Side-chain swaps in a nanobody against a bacterial heavy metal-binding protein

The starting design is a 121-residue nanobody whose CDR2 and neighboring framework lie against a helix and the following strand of the target, a bacterial heavy metal-binding protein. CDR3 reaches along the adjacent loops toward the target's cysteines. Every structure and binding effect here comes from computation, not measurement.

Target: MNDIELTITGMTCEHCVRAVTQALEGVPGVSKAEVTLKPGKAIVYGQTDATPLIAAVEKEGYQAEVQG

Starting nanobody: QVQLVESGGGLVQAGDSLRLSCAASGLTSNDYIMGWFRQAPGREREFVASILWSTGRSYGTDSVKGRFAISRDNAKNTMYLQMNSLKPEDTAVYYCAARLLDDDRPGYSYWGQGTQVTVSS

Structure prediction before any mutation:
Amino acid sequence: MNDIELTITGMTCEHCVRAVTQALEGVPGVSKAEVTLKPGKAIVYGQTDATPLIAAVEKEGYQAEVQG
Amino acid sequence: QVQLVESGGGLVQAGDSLRLSCAASGLTSNDYIMGWFRQAPGREREFVASILWSTGRSYGTDSVKGRFAISRDNAKNTMYLQMNSLKPEDTAVYYCAARLLDDDRPGYSYWGQGTQVTVSS
């Protein structure tokens, strides 16, 4: 299963969810990102490392951590 | 109104250190994320590091990991970027930015004017 779960801090509305989804899906190797607001998290599918996913989210003004 | 003012930039040689400061005013709670971005001539602006103000949890990109450290001083409402082992490729205008956590707008909404860092070989 090629998925990575991230806990995301700072999402307060559906605009935030859309922005985070677009940021994650823009990372090379990502096929899909499922982002939820409550709880704030993302499940990212594809063949990528967590590091570029975290960077993509953080540069948009949110915080991300890998769930272990 | 929120204002961000960077300082601490300058001309240094490769291997030197610099500490950038970002003084913030108009932020009335601890519910924000602050970050550092940089932009070299002819290149897109690049995310460098961020810090969650309420906890101090920080993240730095791989390109600067181990060399740059972001921190904050709550009493002064000031974020810092300690830049060690500087390389010519770190030459850029460095911007601080802030996002309020309750902001409906995606991304960082507040930006400083930038401070120039030039690293000569």

Numbering runs sequentially along each chain, without an antibody scheme. The nanobody's Ser50, Arg57 and Tyr59 gather around the target's helical Glu58, while its Ile33 and Leu52 rest against target Gln63. In CDR3, Arg99 and Tyr108 hydrogen-bond to the target's backbone. Each step makes swaps in the nanobody and is compared with the baseline, the leading design at that point.

Step 1 combines Arg99Thr with Asp103Ile, and predicted affinity decreases. Arg99 hydrogen-bonds to the backbone of target Gly10 and Gly61 and lies against Tyr62, whereas Asp103 only grazes the target. The variant has no reliable placement, but threonine is probably too short to bridge those loops. The starting design remains the baseline.

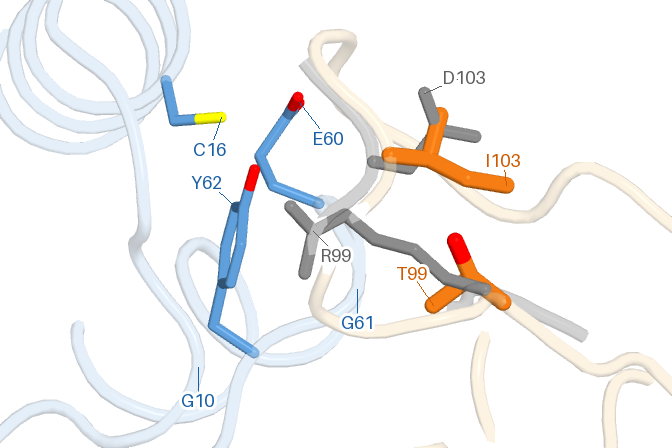
Arg99Thr and Asp103Ile near target Gly10, Cys16, Glu60, Gly61 and Tyr62, with old side chains gray, new ones orange and target residues blue. Throughout, dashed lines are the polar contacts of just the one model drawn; the discussion ignores those that don't recur across predictions.

Step 2, Leu101Trp with Tyr108Arg, is predicted to weaken binding and is dropped. Leu101 is peripheral, but Tyr108 covers target Glu60 and Gly61 and hydrogen-bonds to the backbone of Glu58. Arginine might seem suited to those acidic neighbors, yet it gives up a flat ring. That is only a possible cause, since the variant's pose is uncertain.

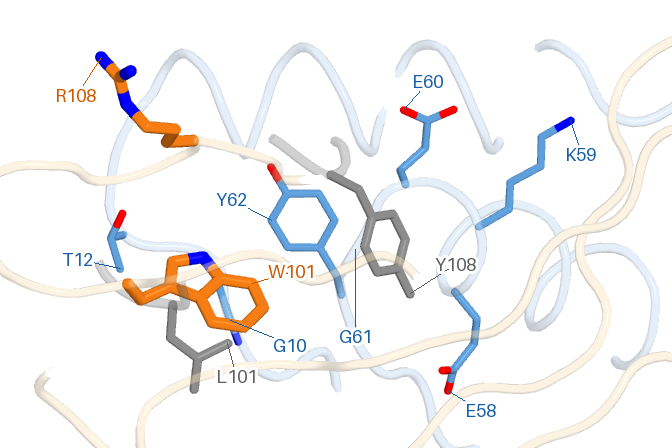
Leu101Trp and Tyr108Arg laid onto the baseline pose, near target Gly10, Thr12 and Glu58 through Tyr62.

Step 3 tries Asp104Arg and Tyr108Phe, and computed binding stays about level. Asp104 rests against target Cys13, and phenylalanine keeps the ring at 108 while removing its hydroxyl. No dependable pose emerges, though the result hints that neither the acid nor the hydroxyl is essential. The baseline stays.

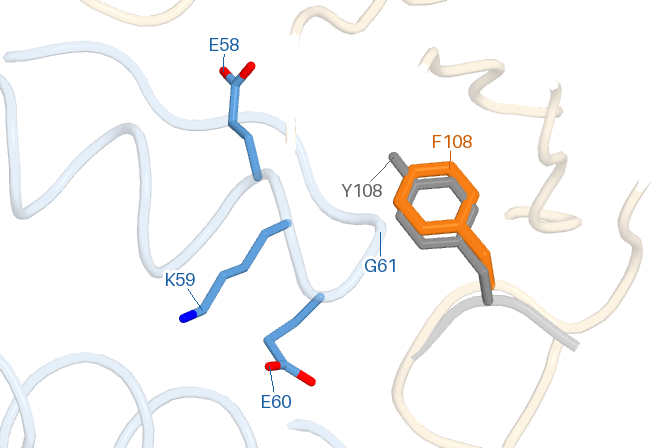
Tyr108Phe beside target Glu58, Lys59, Glu60 and Gly61.

In step 4, Ser50Ile plus Arg57Tyr is disfavored by the calculation and discarded. Ser50 hydrogen-bonds to target Glu58, and Arg57 forms salt bridges with Glu58 and Glu65 as well as hydrogen bonds to Gln63 and the Ala64 backbone. The new contacts are unresolved, but removing both a hydroxyl and a positive charge plausibly leaves that Glu58 poorly compensated.

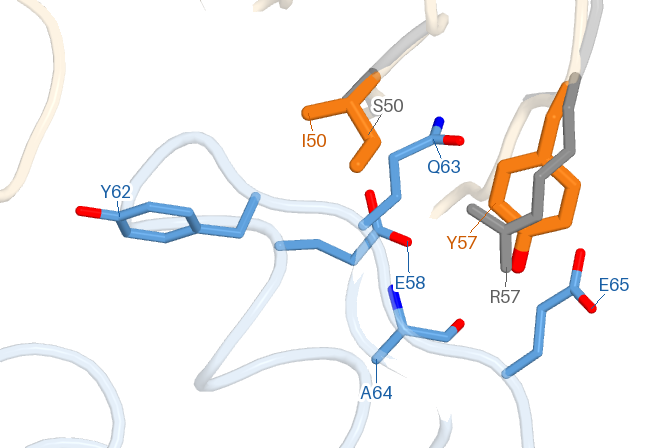
Arg57Tyr and Ser50Ile laid onto the baseline pose, near target Glu58 and Tyr62 through Glu65.

With Ile33Trp and Leu52His in step 5, the nanobody is predicted to bind worse, so neither is kept. Both original side chains touch target Gln63, and Ile33 also meets Tyr62. Tryptophan may be too bulky here, or histidine too polar and rigid. Without a trustworthy model of the complex, the question stays open.

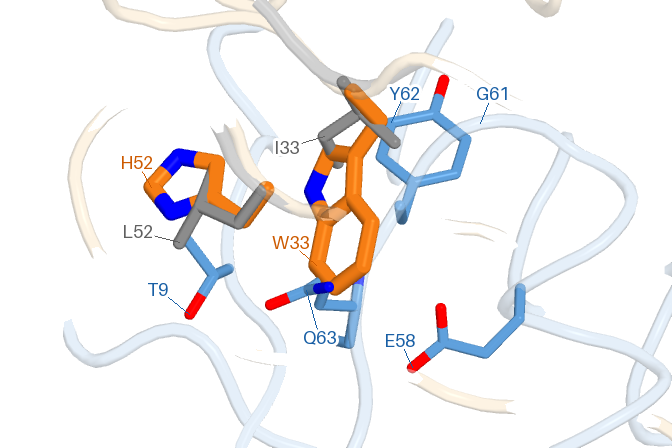
Ile33Trp and Leu52His laid onto the baseline pose, near target Thr9, Glu58 and Gly61 through Gln63.

Step 6 brings Leu52Phe and Tyr59Met, and computed binding goes down. Leu52 sits by target Gln63, and the ring of Tyr59 lies across Ile54, Ala55 and Glu58 on the target helix. The variant cannot be placed with confidence, but methionine may cover that helix less well, or phenylalanine may crowd the strand. The baseline holds.

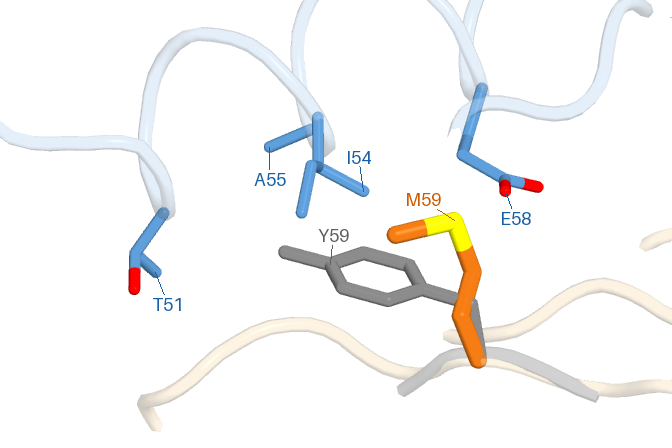
Tyr59Met laid onto the baseline pose, facing target Thr51, Ile54, Ala55 and Glu58.

For step 7, Ile33Phe with Tyr108Ile, predicted affinity decreases and the pair is set aside. The swaps add a ring beside target Tyr62 and Gln63 and remove the one over Glu60 and Gly61. There is no firm pose to inspect, although step 2 also lost the ring at 108, which makes that swap a suspect.

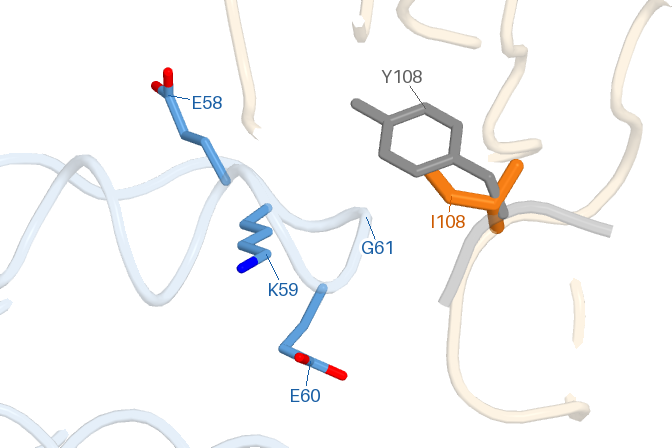
Tyr108Ile beside target Glu58, Lys59, Glu60 and Gly61.

Step 8 pairs Ser50Val with Asp104Gly and is predicted to weaken binding. Valine cannot supply serine's hydrogen bond to target Glu58, and glycine removes the side chain next to target Cys13 while possibly loosening CDR3. Either could matter, as the variant's placement is unclear. Neither carries forward.

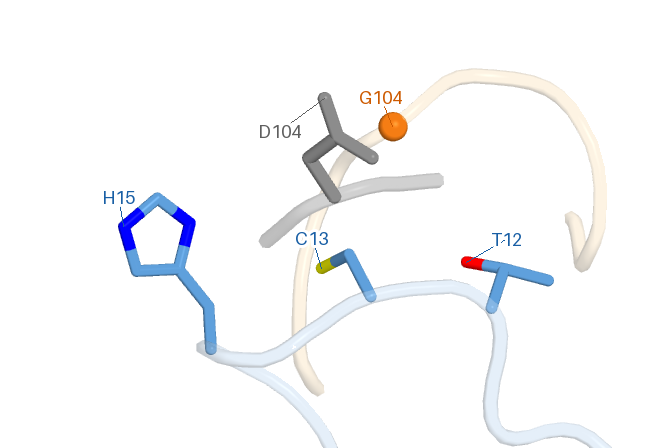
Asp104Gly laid onto the baseline pose, near target Thr12, Cys13 and His15.

In step 9, Leu52Met and Tyr59Phe are strongly favored by the calculation. Met52 keeps leucine's contact with target Gln63 and also reaches Thr9. Phe59 still covers target Ile54, Ala55 and Glu58, and now adds Thr51. A flexible chain seems to suit the strand, and a ring without a hydroxyl the largely nonpolar helix patch, though their shares cannot be separated. Although Arg57 loses its hydrogen bonds to target Gln63, this becomes the baseline.

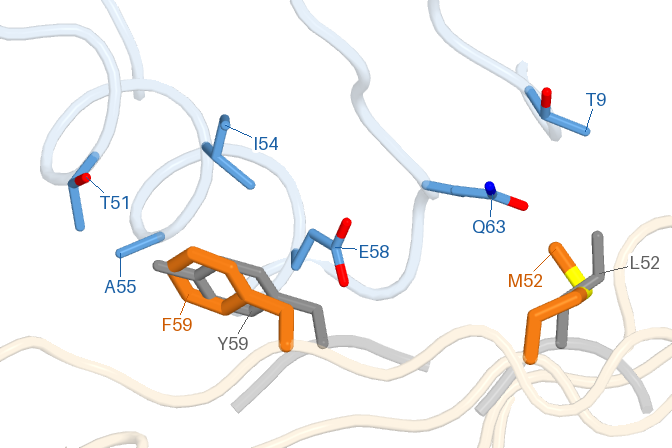
Tyr59Phe and Leu52Met with target Thr9, Thr51, Ile54, Ala55, Glu58 and Gln63.

Step 10 adds Asn30Ser and Ile33Phe, and predicted affinity increases. Neither side chain at 30 makes lasting contact with the target. Phe33 retains isoleucine's contacts with target Tyr62 and Gln63 and extends to Glu58 and Gly61, while Arg99 gives up its hydrogen bond to that Gly61. The broader coverage is the likelier explanation, and it suggests that the trouble in step 7 came from Tyr108Ile or the different background. Both swaps join the baseline.

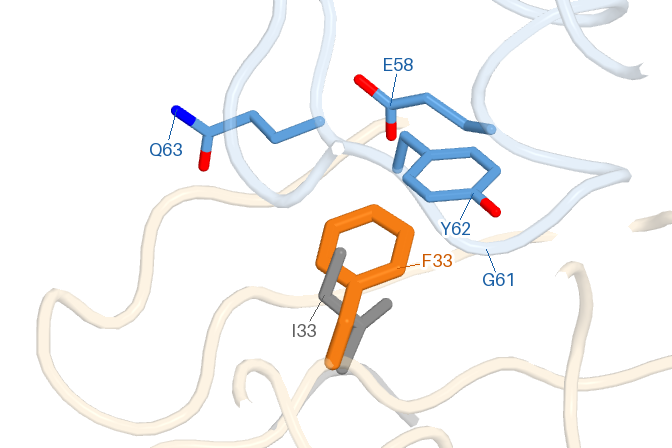
Ile33Phe against target Glu58, Gly61, Tyr62 and Gln63.

Step 11 makes Phe59Tyr and Arg99Lys, and computed binding goes down sharply. Tyrosine returns a hydroxyl to the ring on the target helix. Lysine keeps the charge at 99 but lacks the flat guanidinium of arginine, which bonds to target Gly10 and lies along Gly61 and Tyr62. Both are plausible costs, with no convincing pose to distinguish them. The baseline is unchanged.

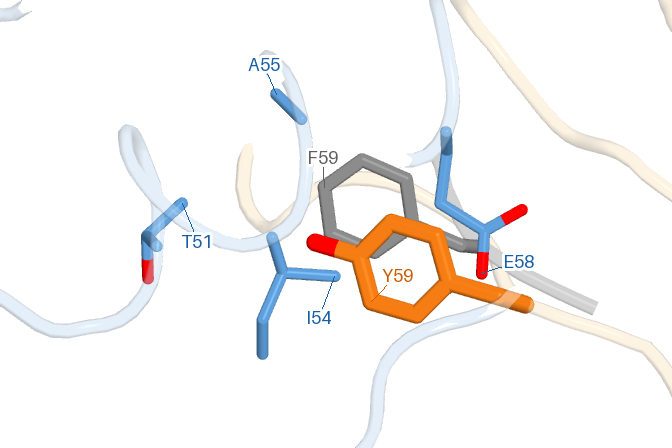
Phe59Tyr facing target Thr51, Ile54, Ala55 and Glu58.

Step 12, Arg99Gln with Pro106Asp, is predicted to bind much worse and is not retained. Glutamine is shorter than arginine and neutral, so it may fail to reach the backbone of target Gly10. Pro106 only brushes target His15, Ala19 and Tyr62, but its rigidity could help shape CDR3. The variant's binding mode remains undetermined.

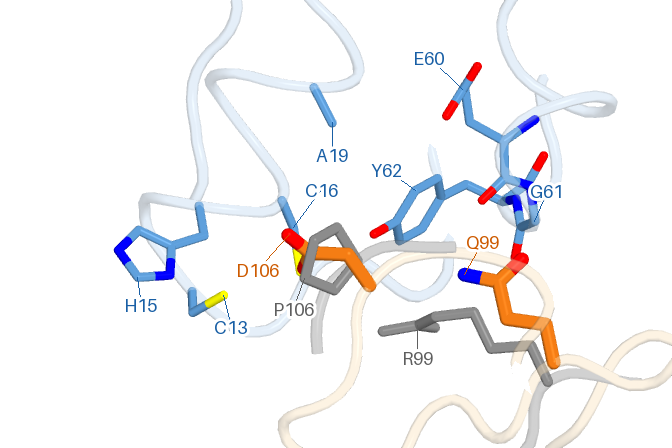
Arg99Gln and Pro106Asp laid onto the baseline pose, near target Cys13, His15, Cys16, Ala19 and Glu60 through Tyr62.

Step 13 introduces Asp104Leu and Tyr108Trp, which are predicted to strengthen binding. Leu104, like the aspartate before it, only skims the target. Trp108 covers target Lys59, Glu60 and Gly61 as tyrosine did, but hydrogen-bonds to the backbone of Lys59 instead of Glu58. Elsewhere, Arg99 gains a hydrogen bond to target Thr12 and Pro106 settles against Cys16, while Gly107 loses its backbone bond to target Glu60. The gain may come from the larger ring or from CDR3 reseating. This is the new baseline.

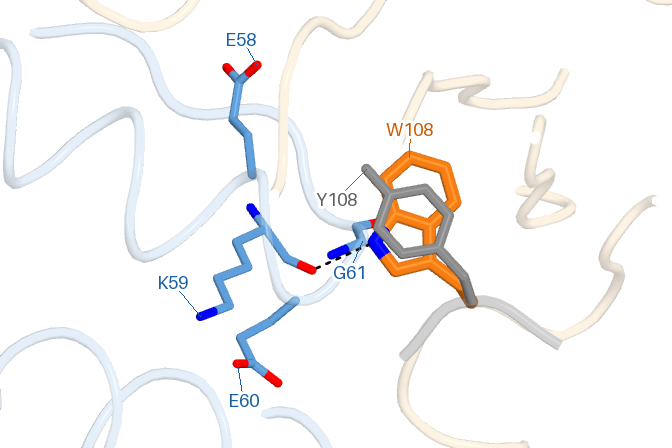
Tyr108Trp beside target Glu58, Lys59, Glu60 and Gly61.

In step 14, Phe59Leu plus Asp102Asn is heavily disfavored by the calculation and dropped. Asp102 hardly reaches target Thr12, whereas Phe59 spans the target helix from Thr51 to Glu58. The pose is unreliable, but together with methionine in step 6, this suggests that position 59 needs a ring's breadth as well as hydrophobicity.

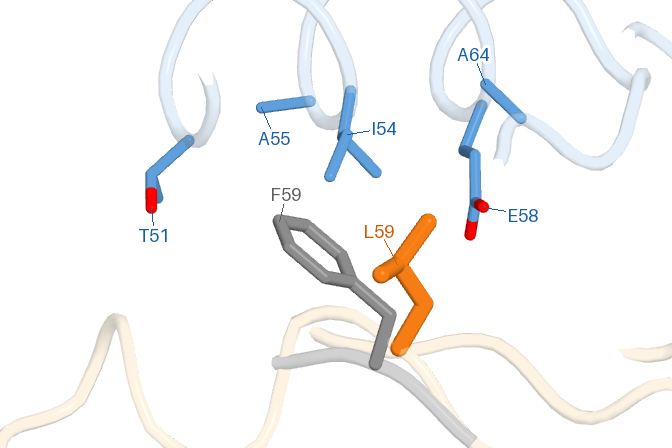
Phe59Leu laid onto the baseline pose, near target Thr51, Ile54, Ala55, Glu58 and Ala64.

Step 15 tests Leu101Tyr and Arg105Leu, and predicted affinity decreases steeply. Leu101 makes only glancing contact with target Thr9, Gly10 and Thr12, as Arg105 does with Cys16. Those contacts do not explain the drop, and the variant yields no credible pose. The baseline stands.

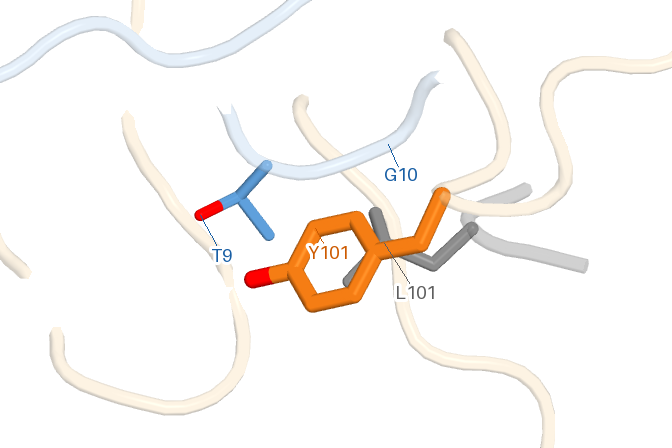
Leu101Tyr laid onto the baseline pose, near target Thr9 and Gly10.

With Arg57Lys and Asp103Asn in step 16, computed binding falls a long way, and both are rejected. Arg57 pairs with target Glu58 while bonding to the Ala64 backbone, a double role that lysine may struggle to fill. Asp103 bonds to target Thr12 through its backbone, which asparagine could preserve. Arginine is therefore the likelier loss, though the new geometry is uncertain.

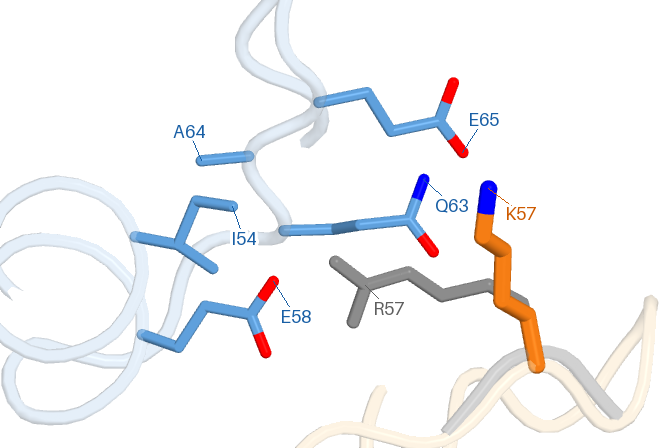
Arg57Lys laid onto the baseline pose, near target Ile54, Glu58 and Gln63 through Glu65.

Step 17, Phe33Ile with Arg99Trp, is predicted to weaken binding greatly. Isoleucine removes the ring that reaches target Glu58 and Gly61, and tryptophan is unlikely to reproduce arginine's hydrogen bonds to target Gly10 and Thr12. No well-defined pose is found, and the baseline stays.

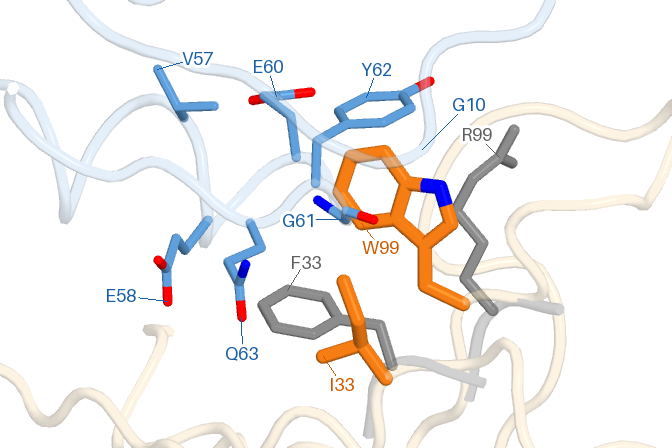
Arg99Trp and Phe33Ile laid onto the baseline pose, near target Gly10, Val57, Glu58 and Glu60 through Gln63.

The best design overall comes from step 13 and carries Asn30Ser, Ile33Phe, Leu52Met, Tyr59Phe, Asp104Leu and Tyr108Trp. It has a confidently modelled interface and is predicted to bind far better than the start.

Final nanobody: QVQLVESGGGLVQAGDSLRLSCAASGLTSSDYFMGWFRQAPGREREFVASIMWSTGRSFGTDSVKGRFAISRDNAKNTMYLQMNSLKPEDTAVYYCAARLLDDLRPGWSYWGQGTQVTVSS

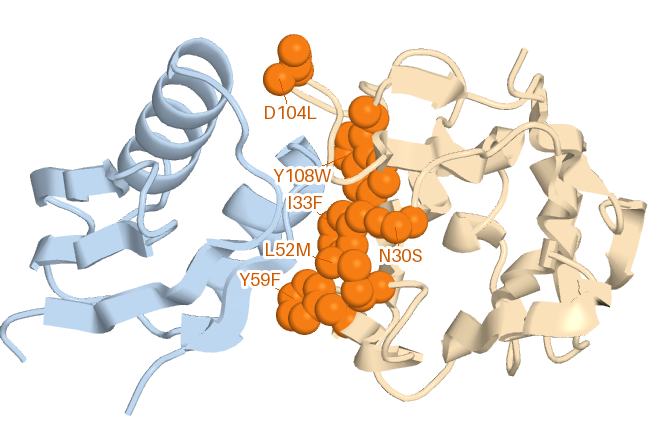
The final complex, with the target pale blue, the nanobody pale orange and the side chains that differ from the start as orange spheres.

For this target, the predictions favor broad rings on the helix and the loop after it. That means nanobody Phe59 over target Thr51, Ile54, Ala55 and Glu58, nanobody Phe33 against target Glu58 and Gly61 through Gln63, and nanobody Trp108 along target Lys59 through Gly61. Framework Phe37 and Phe47 also touch the helix, while flexible Met52 reaches the target's strands at Thr9 and Gln63.

The calculation also favors keeping the polar anchors: nanobody Ser50 and Arg57 for target Glu58, and nanobody Arg99 for target Gly10 and Thr12. It disfavors every variant with a nonpolar residue at 50, a ring at 52 or 101, a nonaromatic residue at 59 or 108, or a replacement for either anchoring arginine, even lysine. Since all swaps came in pairs, treat these as patterns to avoid, with the effect of each single residue still an inference.